Target: small ribosomal subunit protein bS20 from Opitutae: MANTKSAIKNIRKTAGQTQRNMAIKSRLKTLKKKVVVAAESGDKDATKVAAIAFVSALDKAAKTKIIHQNSARRLKASCAKYIFA

Starting nanobody (VHH), numbered sequentially along the chain: QVQLQESGGGLVQAGGSLRLSCAASGRDIDYFDVGWYRQAPGKERELVATIDFFDGTNYADSVRGRFTIARDNAKNTVYLQMNSLNPEDTAVYYCNADDMLPSGAPREIYWGQGTQVTVSS

Predicted starting complex, target first:
């Protein structure tokens, strides 16, 4: 069992990175749901606000490499209809 | 590891209905753009219907108004409701899932093994 200072530090670092990544993905799922719900309701202003928030979280996820940049580009293109309509 | 399993195919009389299911395992289907494709003997595989990440839908002209695609996240499944079937709808139907938020990989696309739909006159 590796209980050295180096092993303990690596465990803490990995756990912190995992928790931050999970929080970012969880926020993306929450914001996706807000876009879907607002769009279904026909409230264009709420849909635009939700879509802008989703793009902002998506850009953060891509900057930190949690989401691949090409996936972020595809999803941002899908959001254009909600933001610029 | 994501796997897709199609079901719901079978033999049906013209004018009848079937509902196809595409059940995902290994990952939440909510992450995917999902599409149904079909391939009739001697023909190329063609797109039938899609449901995108934000639940936007699109349909091939040949099925518009007769087929409906829907996502059920609680069952991790995408459905294709097929109404007013005619013999030209006879094909193997495949579901396709495109992971829109992949971790670590640039793009992950998955295919099911297919389910046969046969419409008799």
């Amino acid at each position: 069992m590796a209980n050295t200072k180096s092993a303990i530090k690596n465990i803490r670092k990995t756990a912190g990175q995992t928790q931050r990544n999970m929080a970012i993905k969880s926020r993306l799922k929450t914001l996706k749901k807000k876009v879907v719900v607002a769009a279904e309701s026909g409230d264009k202003d709420a849909t635009k606000v939700a879509a802008i928030a989703f793009v902002s979280a998506l850009d953060k996820a891509a900057k930190t490499k949690i989401i691949h940049q090409n996936s972020a580009r595809r999803l941002k293109a899908s959001c254009a209809k909600y933001i610029f309509a | 590891q994501v796997q897709l399993q199609e079901s719901g195919g079978g033999l049906v009389q013209a004018g009848g209905s079937l509902r196809l299911s595409c059940a995902a395992s290994g990952r939440d289907i909510d992450y995917f753009d999902v599409g149904w494709y079909r391939q009739a003997p001697g023909k190329e595989r063609e797109l039938v219907a899609t449901i995108d990440f934000f639940d936007g839908t699109n349909y091939a002209d040949s099925v518009r108004g007769r087929f409906t695609i829907a996502r059920d996240n609680a069952k991790n499944t995408v459905y294709l409701q097929m109404n007013s079937l005619n013999p030209e709808d006879t094909a193997v139907y495949y579901c396709n899932a495109d992971d829109m938020l992949p971790s670590g990989a640039p793009r992950e696309i998955y295919w099911g093994q297919g389910t046969q739909v046969t419409v008799s006159s």

All structures and binding effects here are computational predictions, and none has been measured.

## Step 1: Arg107Tyr

Problem: In the binder's CDR3, Arg107 lies against target Arg74 despite their shared charge. Does Arg107Tyr bring stronger predicted binding than the starting design, our first template?

Solution: No, predicted binding about matches it, and the template stays. Tyrosine also rests on Arg74, while binder Pro106 loses a hydrogen bond to target Ser71. Any relief from repulsion seems small or offset.

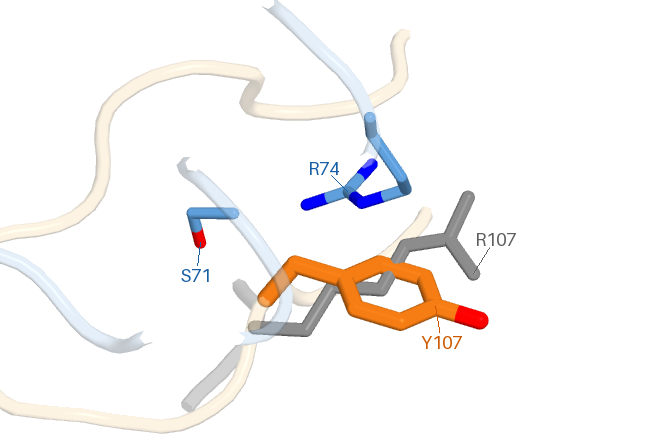
Arg107Tyr near target Ser71 and Arg74, with the old side chain gray, the new one orange and target residues blue. The close-ups each come from a single predicted structure, whose polar contacts are dashed; the description keeps to bonds found in a majority of the models.

## Step 2: Phe53Asp

Problem: Binder Phe53, in CDR2, packs against target Lys32, Phe54 and Leu75, and its backbone hydrogen-bonds to Lys32. Is Phe53Asp likely to gain or lose affinity?

Solution: It is likely to lose affinity and is dropped. The binder shifts to another pose, where aspartate forms salt bridges with target Lys32 and Arg74. These apparently cannot replace the ring's nonpolar packing.

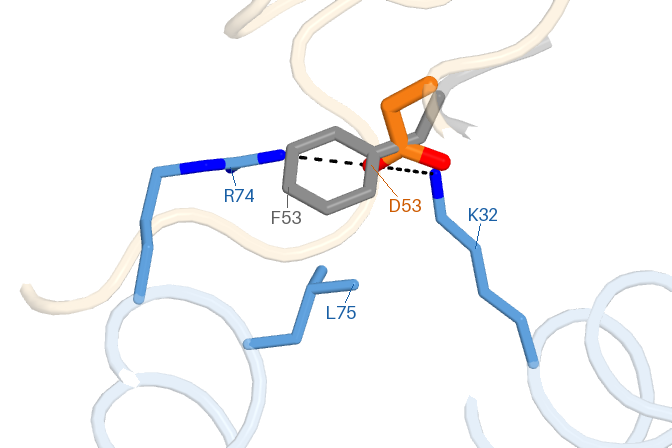
Phe53Asp with target Lys32, Arg74 and Leu75, the old binder overlaid on the new pose.

## Step 3: Asp28Tyr

Problem: In CDR1, binder Asp28 forms a salt bridge with target Lys29. Does Asp28Tyr raise, lower or preserve predicted binding?

Solution: It lowers it, so aspartate stays. Tyrosine finds no lasting partner, and CDR3 loses contacts with target His68, Ser71 and Leu75. Giving up a charge pair for an idle ring probably contributes.

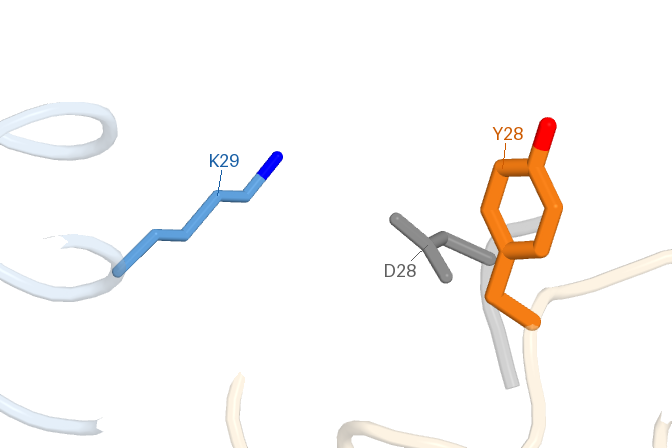
Asp28Tyr beside target Lys29.

## Step 4: Gly56Arg

Problem: Binder Gly56, in CDR2, has no stable contact with the target. What happens to binding with Gly56Arg?

Solution: Predicted binding improves, and this becomes the template. Arginine hydrogen-bonds to both the side chain and backbone of target Ser78, although binder Asp52 loses its salt bridge to target Lys81. The longer side chain seems to reach a polar site that glycine leaves unused.

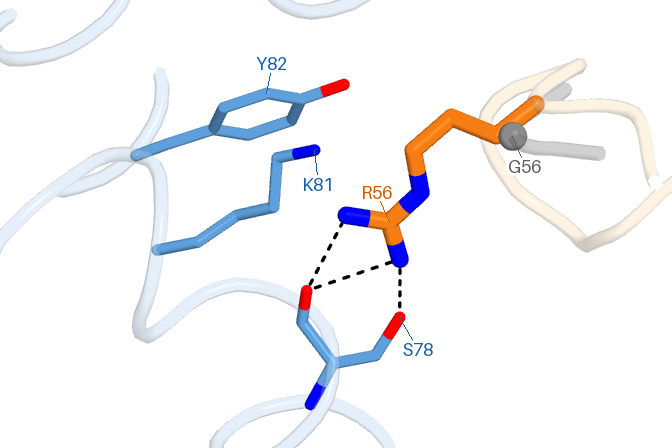
Gly56Arg with target Ser78, Lys81 and Tyr82.

## Step 5: Asp30Gly

Problem: Binder Asp30, in CDR1, touches target Lys29 and Lys32, holding the latter by a salt bridge and a backbone hydrogen bond. How would binding shift with Asp30Gly?

Solution: It would probably stay level, and the template is unchanged. Glycine keeps only the backbone bond to Lys32, which suggests that the side chain adds little.

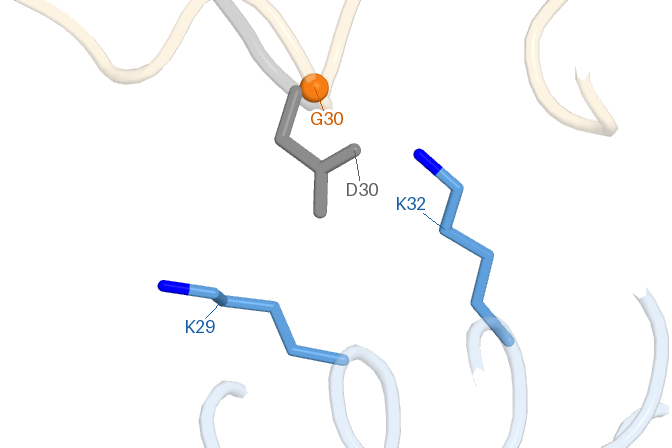
Asp30Gly near target Lys29 and Lys32.

## Step 6: Ser103Thr

Problem: Binder Ser103, in CDR3, hydrogen-bonds to target Lys25. Does Ser103Thr give stronger predicted binding than the template?

Solution: No, the two are predicted to bind about equally, and serine stays. Threonine leans on Lys25 without the hydrogen bond, so that bond may be worth no more than a little packing.

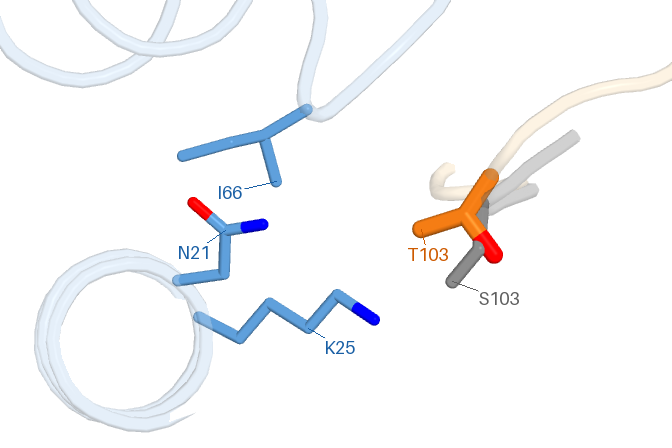
Ser103Thr with target Asn21, Lys25 and Ile66.

## Step 7: Pro102Ser

Problem: Binder Pro102, in CDR3, rests against target Ser71. Is Pro102Ser likely to gain or lose affinity?

Solution: It is likely to gain, and the swap joins the template. Ser102 makes a backbone-to-backbone hydrogen bond with target His68, and binder Pro106 picks up contacts with target Asn70 and Arg74. Binder Leu101 and Ser103 let go of target Leu75 and Lys25, respectively. Removing proline frees a backbone NH and loosens the loop, which may let it settle more favorably.

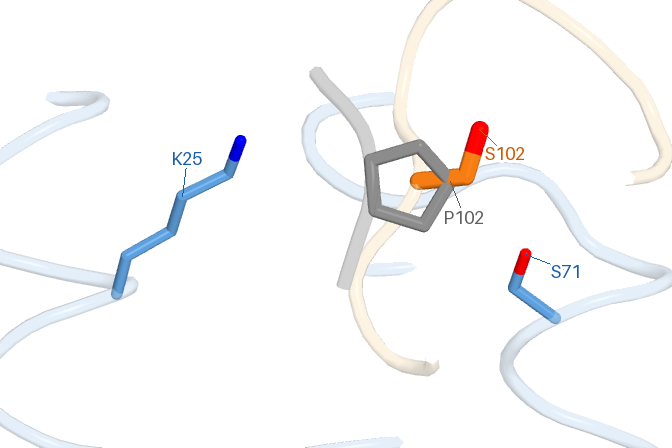
Pro102Ser near target Lys25 and Ser71.

## Step 8: Met100Ala

Problem: Binder Met100, in CDR3, lies across target Arg74 and Leu75. Does Met100Ala raise, lower or preserve predicted binding?

Solution: It lowers it, and methionine is kept. Alanine touches only Leu75, and the salt bridge between binder Asp28 and target Lys29 also disappears. A methyl group is probably too short to cover this part of the helix.

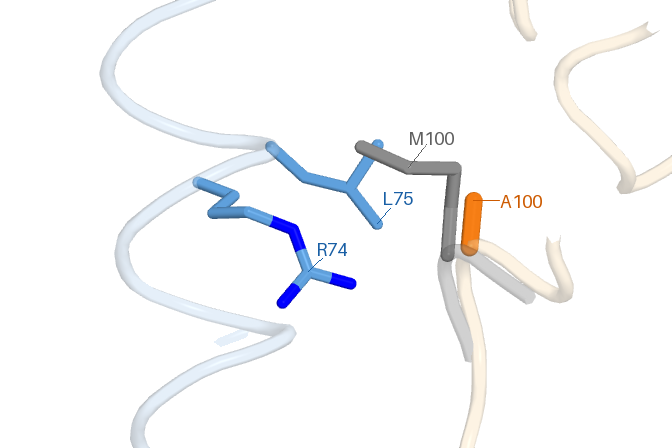
Met100Ala against target Arg74 and Leu75.

## Step 9: Gly104Ser

Problem: Binder Gly104, in CDR3, makes no persistent target contact. What happens to binding with Gly104Ser?

Solution: Binding probably stays level, and the template stands. Serine only grazes target His68, apparently too lightly to matter.

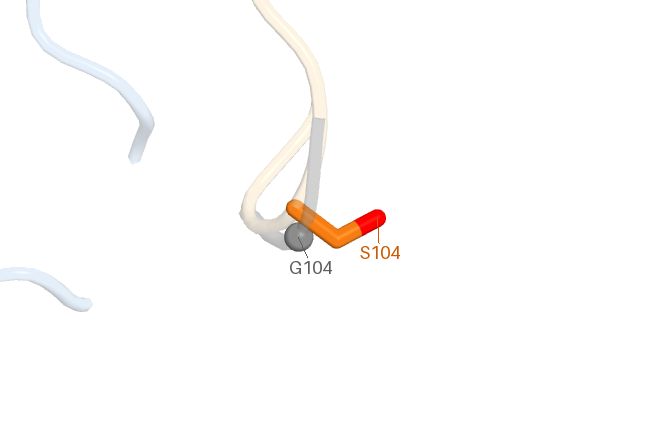
Gly104Ser, with no target residue close enough to be drawn.

## Step 10: Arg27Tyr

Problem: Binder Arg27, in CDR1, sits near the similarly charged target Lys25. How would binding shift with Arg27Tyr?

Solution: It would probably not shift, so arginine remains. Tyrosine removes the like-charge pairing but finds no regular partner. The repulsion is presumably mild, as it often is between flexible side chains in water.

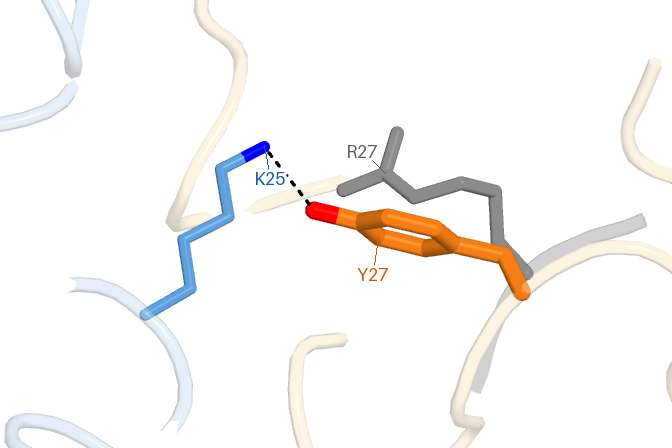
Arg27Tyr near target Lys25.

## Step 11: Asp30His

Problem: Binder Asp30 touches target Lys29 and has its salt bridge and backbone bond to target Lys32. Does Asp30His strengthen predicted binding?

Solution: No, predicted binding is about the same, and the swap is set aside. Like glycine, histidine retains just the backbone bond to Lys32, again suggesting that the main chain matters most here.

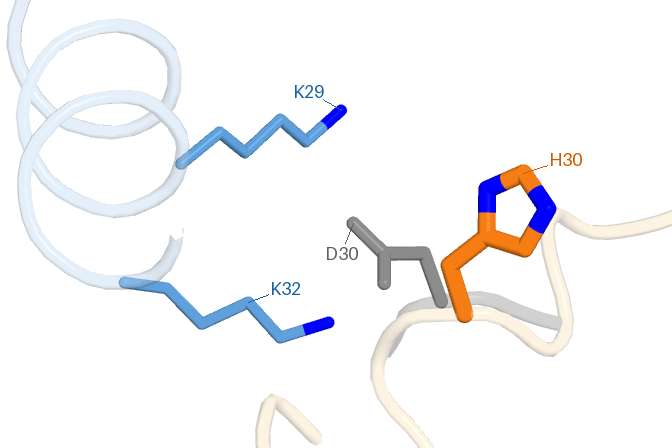
Asp30His with target Lys29 and Lys32.

## Step 12: Arg56His

Problem: In the current template, binder Arg56 hydrogen-bonds to target Ser78 and rests on target Tyr82. Is Arg56His likely to gain or lose affinity?

Solution: Likely neither, and arginine stays. Histidine hydrogen-bonds to Ser78 and Tyr82 and packs against both, as well as target Lys81. What this position seems to need is polar reach toward Ser78, with a full positive charge optional.

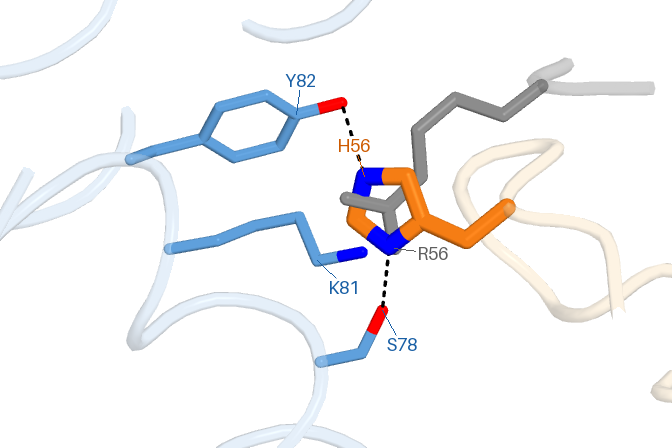
Arg56His among target Ser78, Lys81 and Tyr82.

## Step 13: Phe54His

Problem: The binder's Phe54, in CDR2, nestles among target Lys32, Val35, Val36, Phe54, Leu75, Ser78, Cys79 and Tyr82. Does Phe54His raise, lower or preserve predicted binding?

Solution: It lowers it sharply and is discarded. The variant cannot be placed reliably on the target, so its contacts are unknown. A smaller, polar ring probably suits this largely hydrophobic pocket between helices poorly.

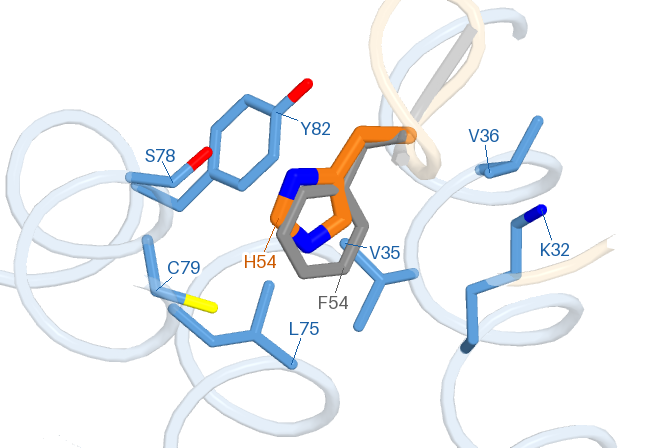
Phe54His overlaid on the earlier pose, with target Lys32, Val35, Val36, Leu75, Ser78, Cys79 and Tyr82.

## Step 14: Asp99Pro

Problem: Binder Asp99, in CDR3, only brushes target Ser71 and Arg74. What happens to binding with Asp99Pro?

Solution: Predicted binding deteriorates greatly, so aspartate stays. Proline skims target His68 and Ser71, while binder Pro106 loses its hold on target His68, Asn70 and Arg74. Position 99's own contacts hardly explain so large a drop. Proline's rigid backbone may distort the loop.

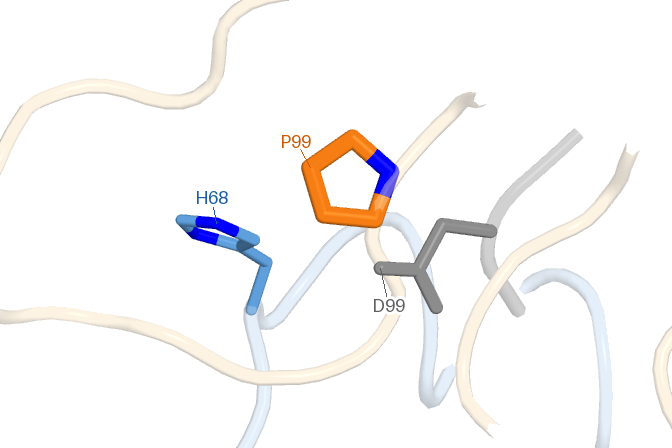
Asp99Pro near target His68.

## Step 15: Asp28Trp

Problem: Binder Asp28 is salt-bridged to target Lys29. How would binding shift with Asp28Trp?

Solution: It would likely weaken, and the template is retained. Like tyrosine, tryptophan makes no lasting contact, and binder Asp30 and Met100 lose links to target Lys32 and Arg74, respectively. The Asp28 bridge also vanishes in steps 11 and 12 without a predicted penalty, so aromatic bulk may share the blame.

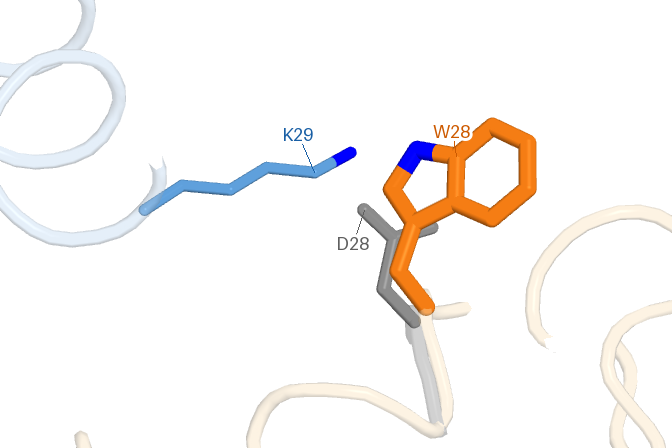
Asp28Trp beside target Lys29.

## Step 16: Leu101Trp

Problem: Binder Leu101, in CDR3, packs against target Ile67. Does Leu101Trp bring stronger predicted binding?

Solution: No, predicted binding weakens, and leucine is kept. Tryptophan reaches target Leu28 and Phe54 as well as Ile67, but binder Asp28 loses its bridge to target Lys29. The added packing does not explain the decline, though the large ring may nudge neighboring loops out of place.

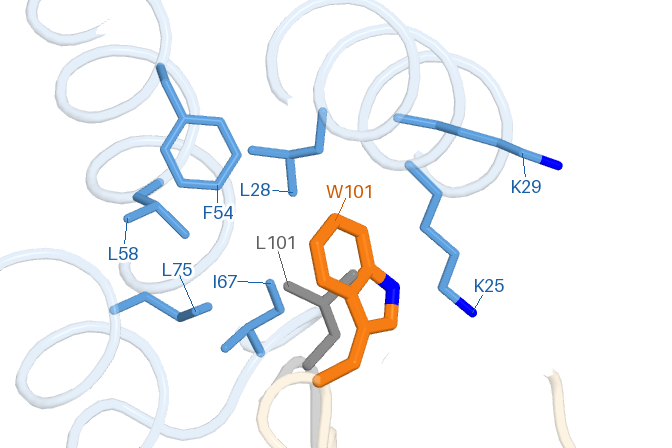
Leu101Trp among target Lys25, Leu28, Lys29, Phe54, Leu58, Ile67 and Leu75.

## Step 17: Phe53Asp

Problem: The template now carries Arg56 and Ser102, and binder Phe53 still packs against target Lys32, Phe54 and Leu75. Is Phe53Asp likely to gain or lose affinity in this setting?

Solution: It is likely to lose a great deal and is again dropped. Aspartate keeps the backbone bond to Lys32 and hydrogen-bonds to target Ser78, but the packing is gone. As in step 2, polar contacts appear a poor substitute for the ring.

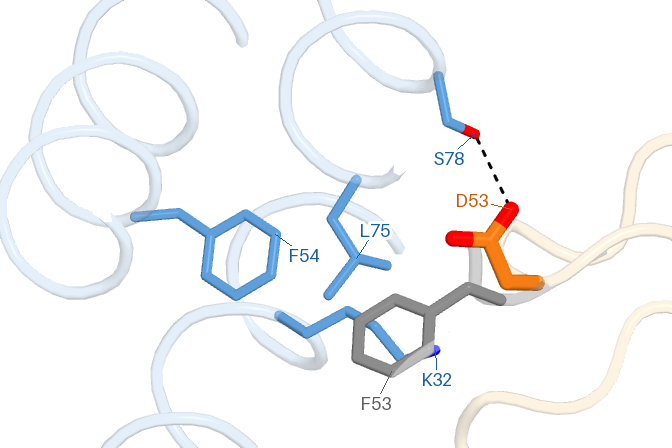
Phe53Asp with target Lys32, Phe54, Leu75 and Ser78.

## Step 18: Tyr31Glu

Problem: Binder Tyr31, in CDR1, leans on target Lys29. Does Tyr31Glu raise, lower or preserve predicted binding?

Solution: It raises it, giving a new template. Glutamate still lies along Lys29 and adds a salt bridge to it, while binder Asp30 loses its bridge to target Lys32. Glutamate probably suits the lysine because it can meet both the hydrocarbon stem and the charged tip.

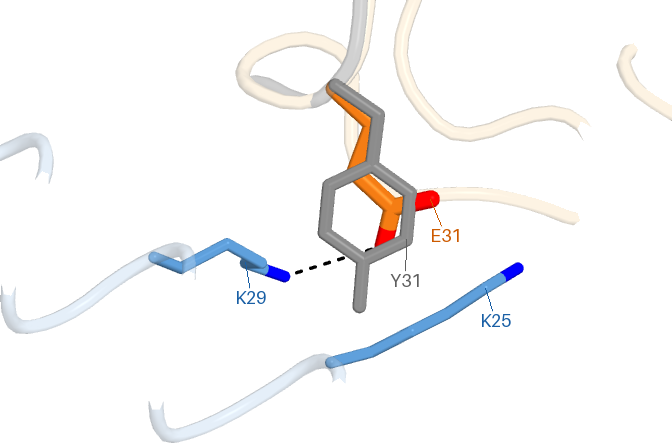
Tyr31Glu near target Lys25 and Lys29.

## Step 19: Phe53Met

Problem: Binder Phe53 has its backbone bond to target Lys32 and its ring against target Lys32, Phe54 and Leu75. What happens to binding with Phe53Met?

Solution: Predicted binding deteriorates sharply, and phenylalanine stays. Methionine touches Lys32 and Leu75 but loses target Phe54 and the backbone bond, and binder Asp28 and Asp30 both release target Lys29. Hydrophobicity alone seems insufficient, so the ring's flat, rigid shape probably matters.

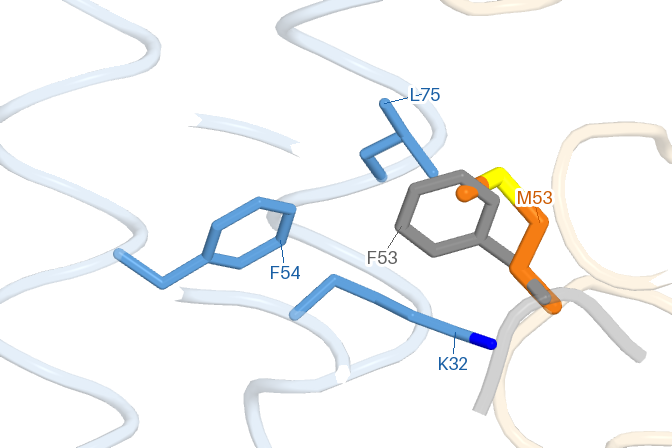
Phe53Met with target Lys32, Phe54 and Leu75.

## The resulting design

The best design is the template from step 18, which carries Tyr31Glu, Gly56Arg and Pro102Ser. It is predicted to bind far better than the starting nanobody, with a confidently modelled interface.

Final sequence: QVQLQESGGGLVQAGGSLRLSCAASGRDIDEFDVGWYRQAPGKERELVATIDFFDRTNYADSVRGRFTIARDNAKNTVYLQMNSLNPEDTAVYYCNADDMLSSGAPREIYWGQGTQVTVSS

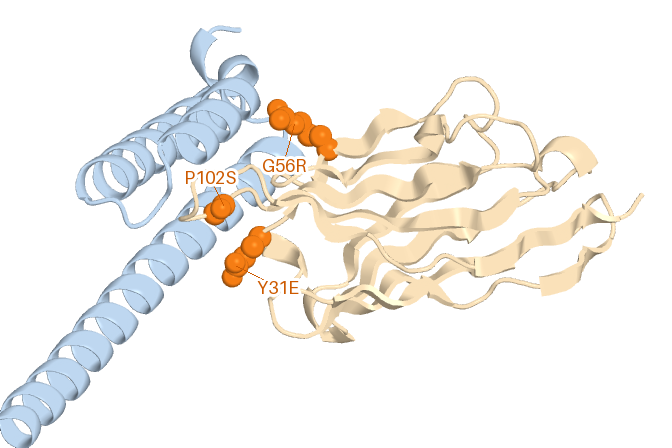
The final complex, with the target pale blue, the binder pale orange and side chains that differ from the start as orange spheres.

## What this target wants

The predictions favor an aromatic core in CDR2. Binder Phe53 covers target Lys32, Phe54 and Leu75, while binder Phe54 fills the pocket lined by target Val35, Val36, Cys79 and Tyr82. Beside them, binder position 56 does well with arginine or histidine, either of which hydrogen-bonds to target Ser78.

In CDR1, the predictions favor acidic side chains at 28 and 31, facing target Lys29. Position 30 appears to contribute mainly through its backbone. In CDR3, they favor a long nonpolar residue at 100, leucine over tryptophan at 101, and serine over proline at 102, where the backbone meets target His68.

The swaps to avoid, by these predictions, are replacing either CDR2 phenylalanine, putting large rings at 28 or 101, shortening Met100 to alanine and placing proline at 99. Removing the like-charge pairings at binder positions 27 and 107 brings no predicted gain, nor do the small changes tried at 103 and 104.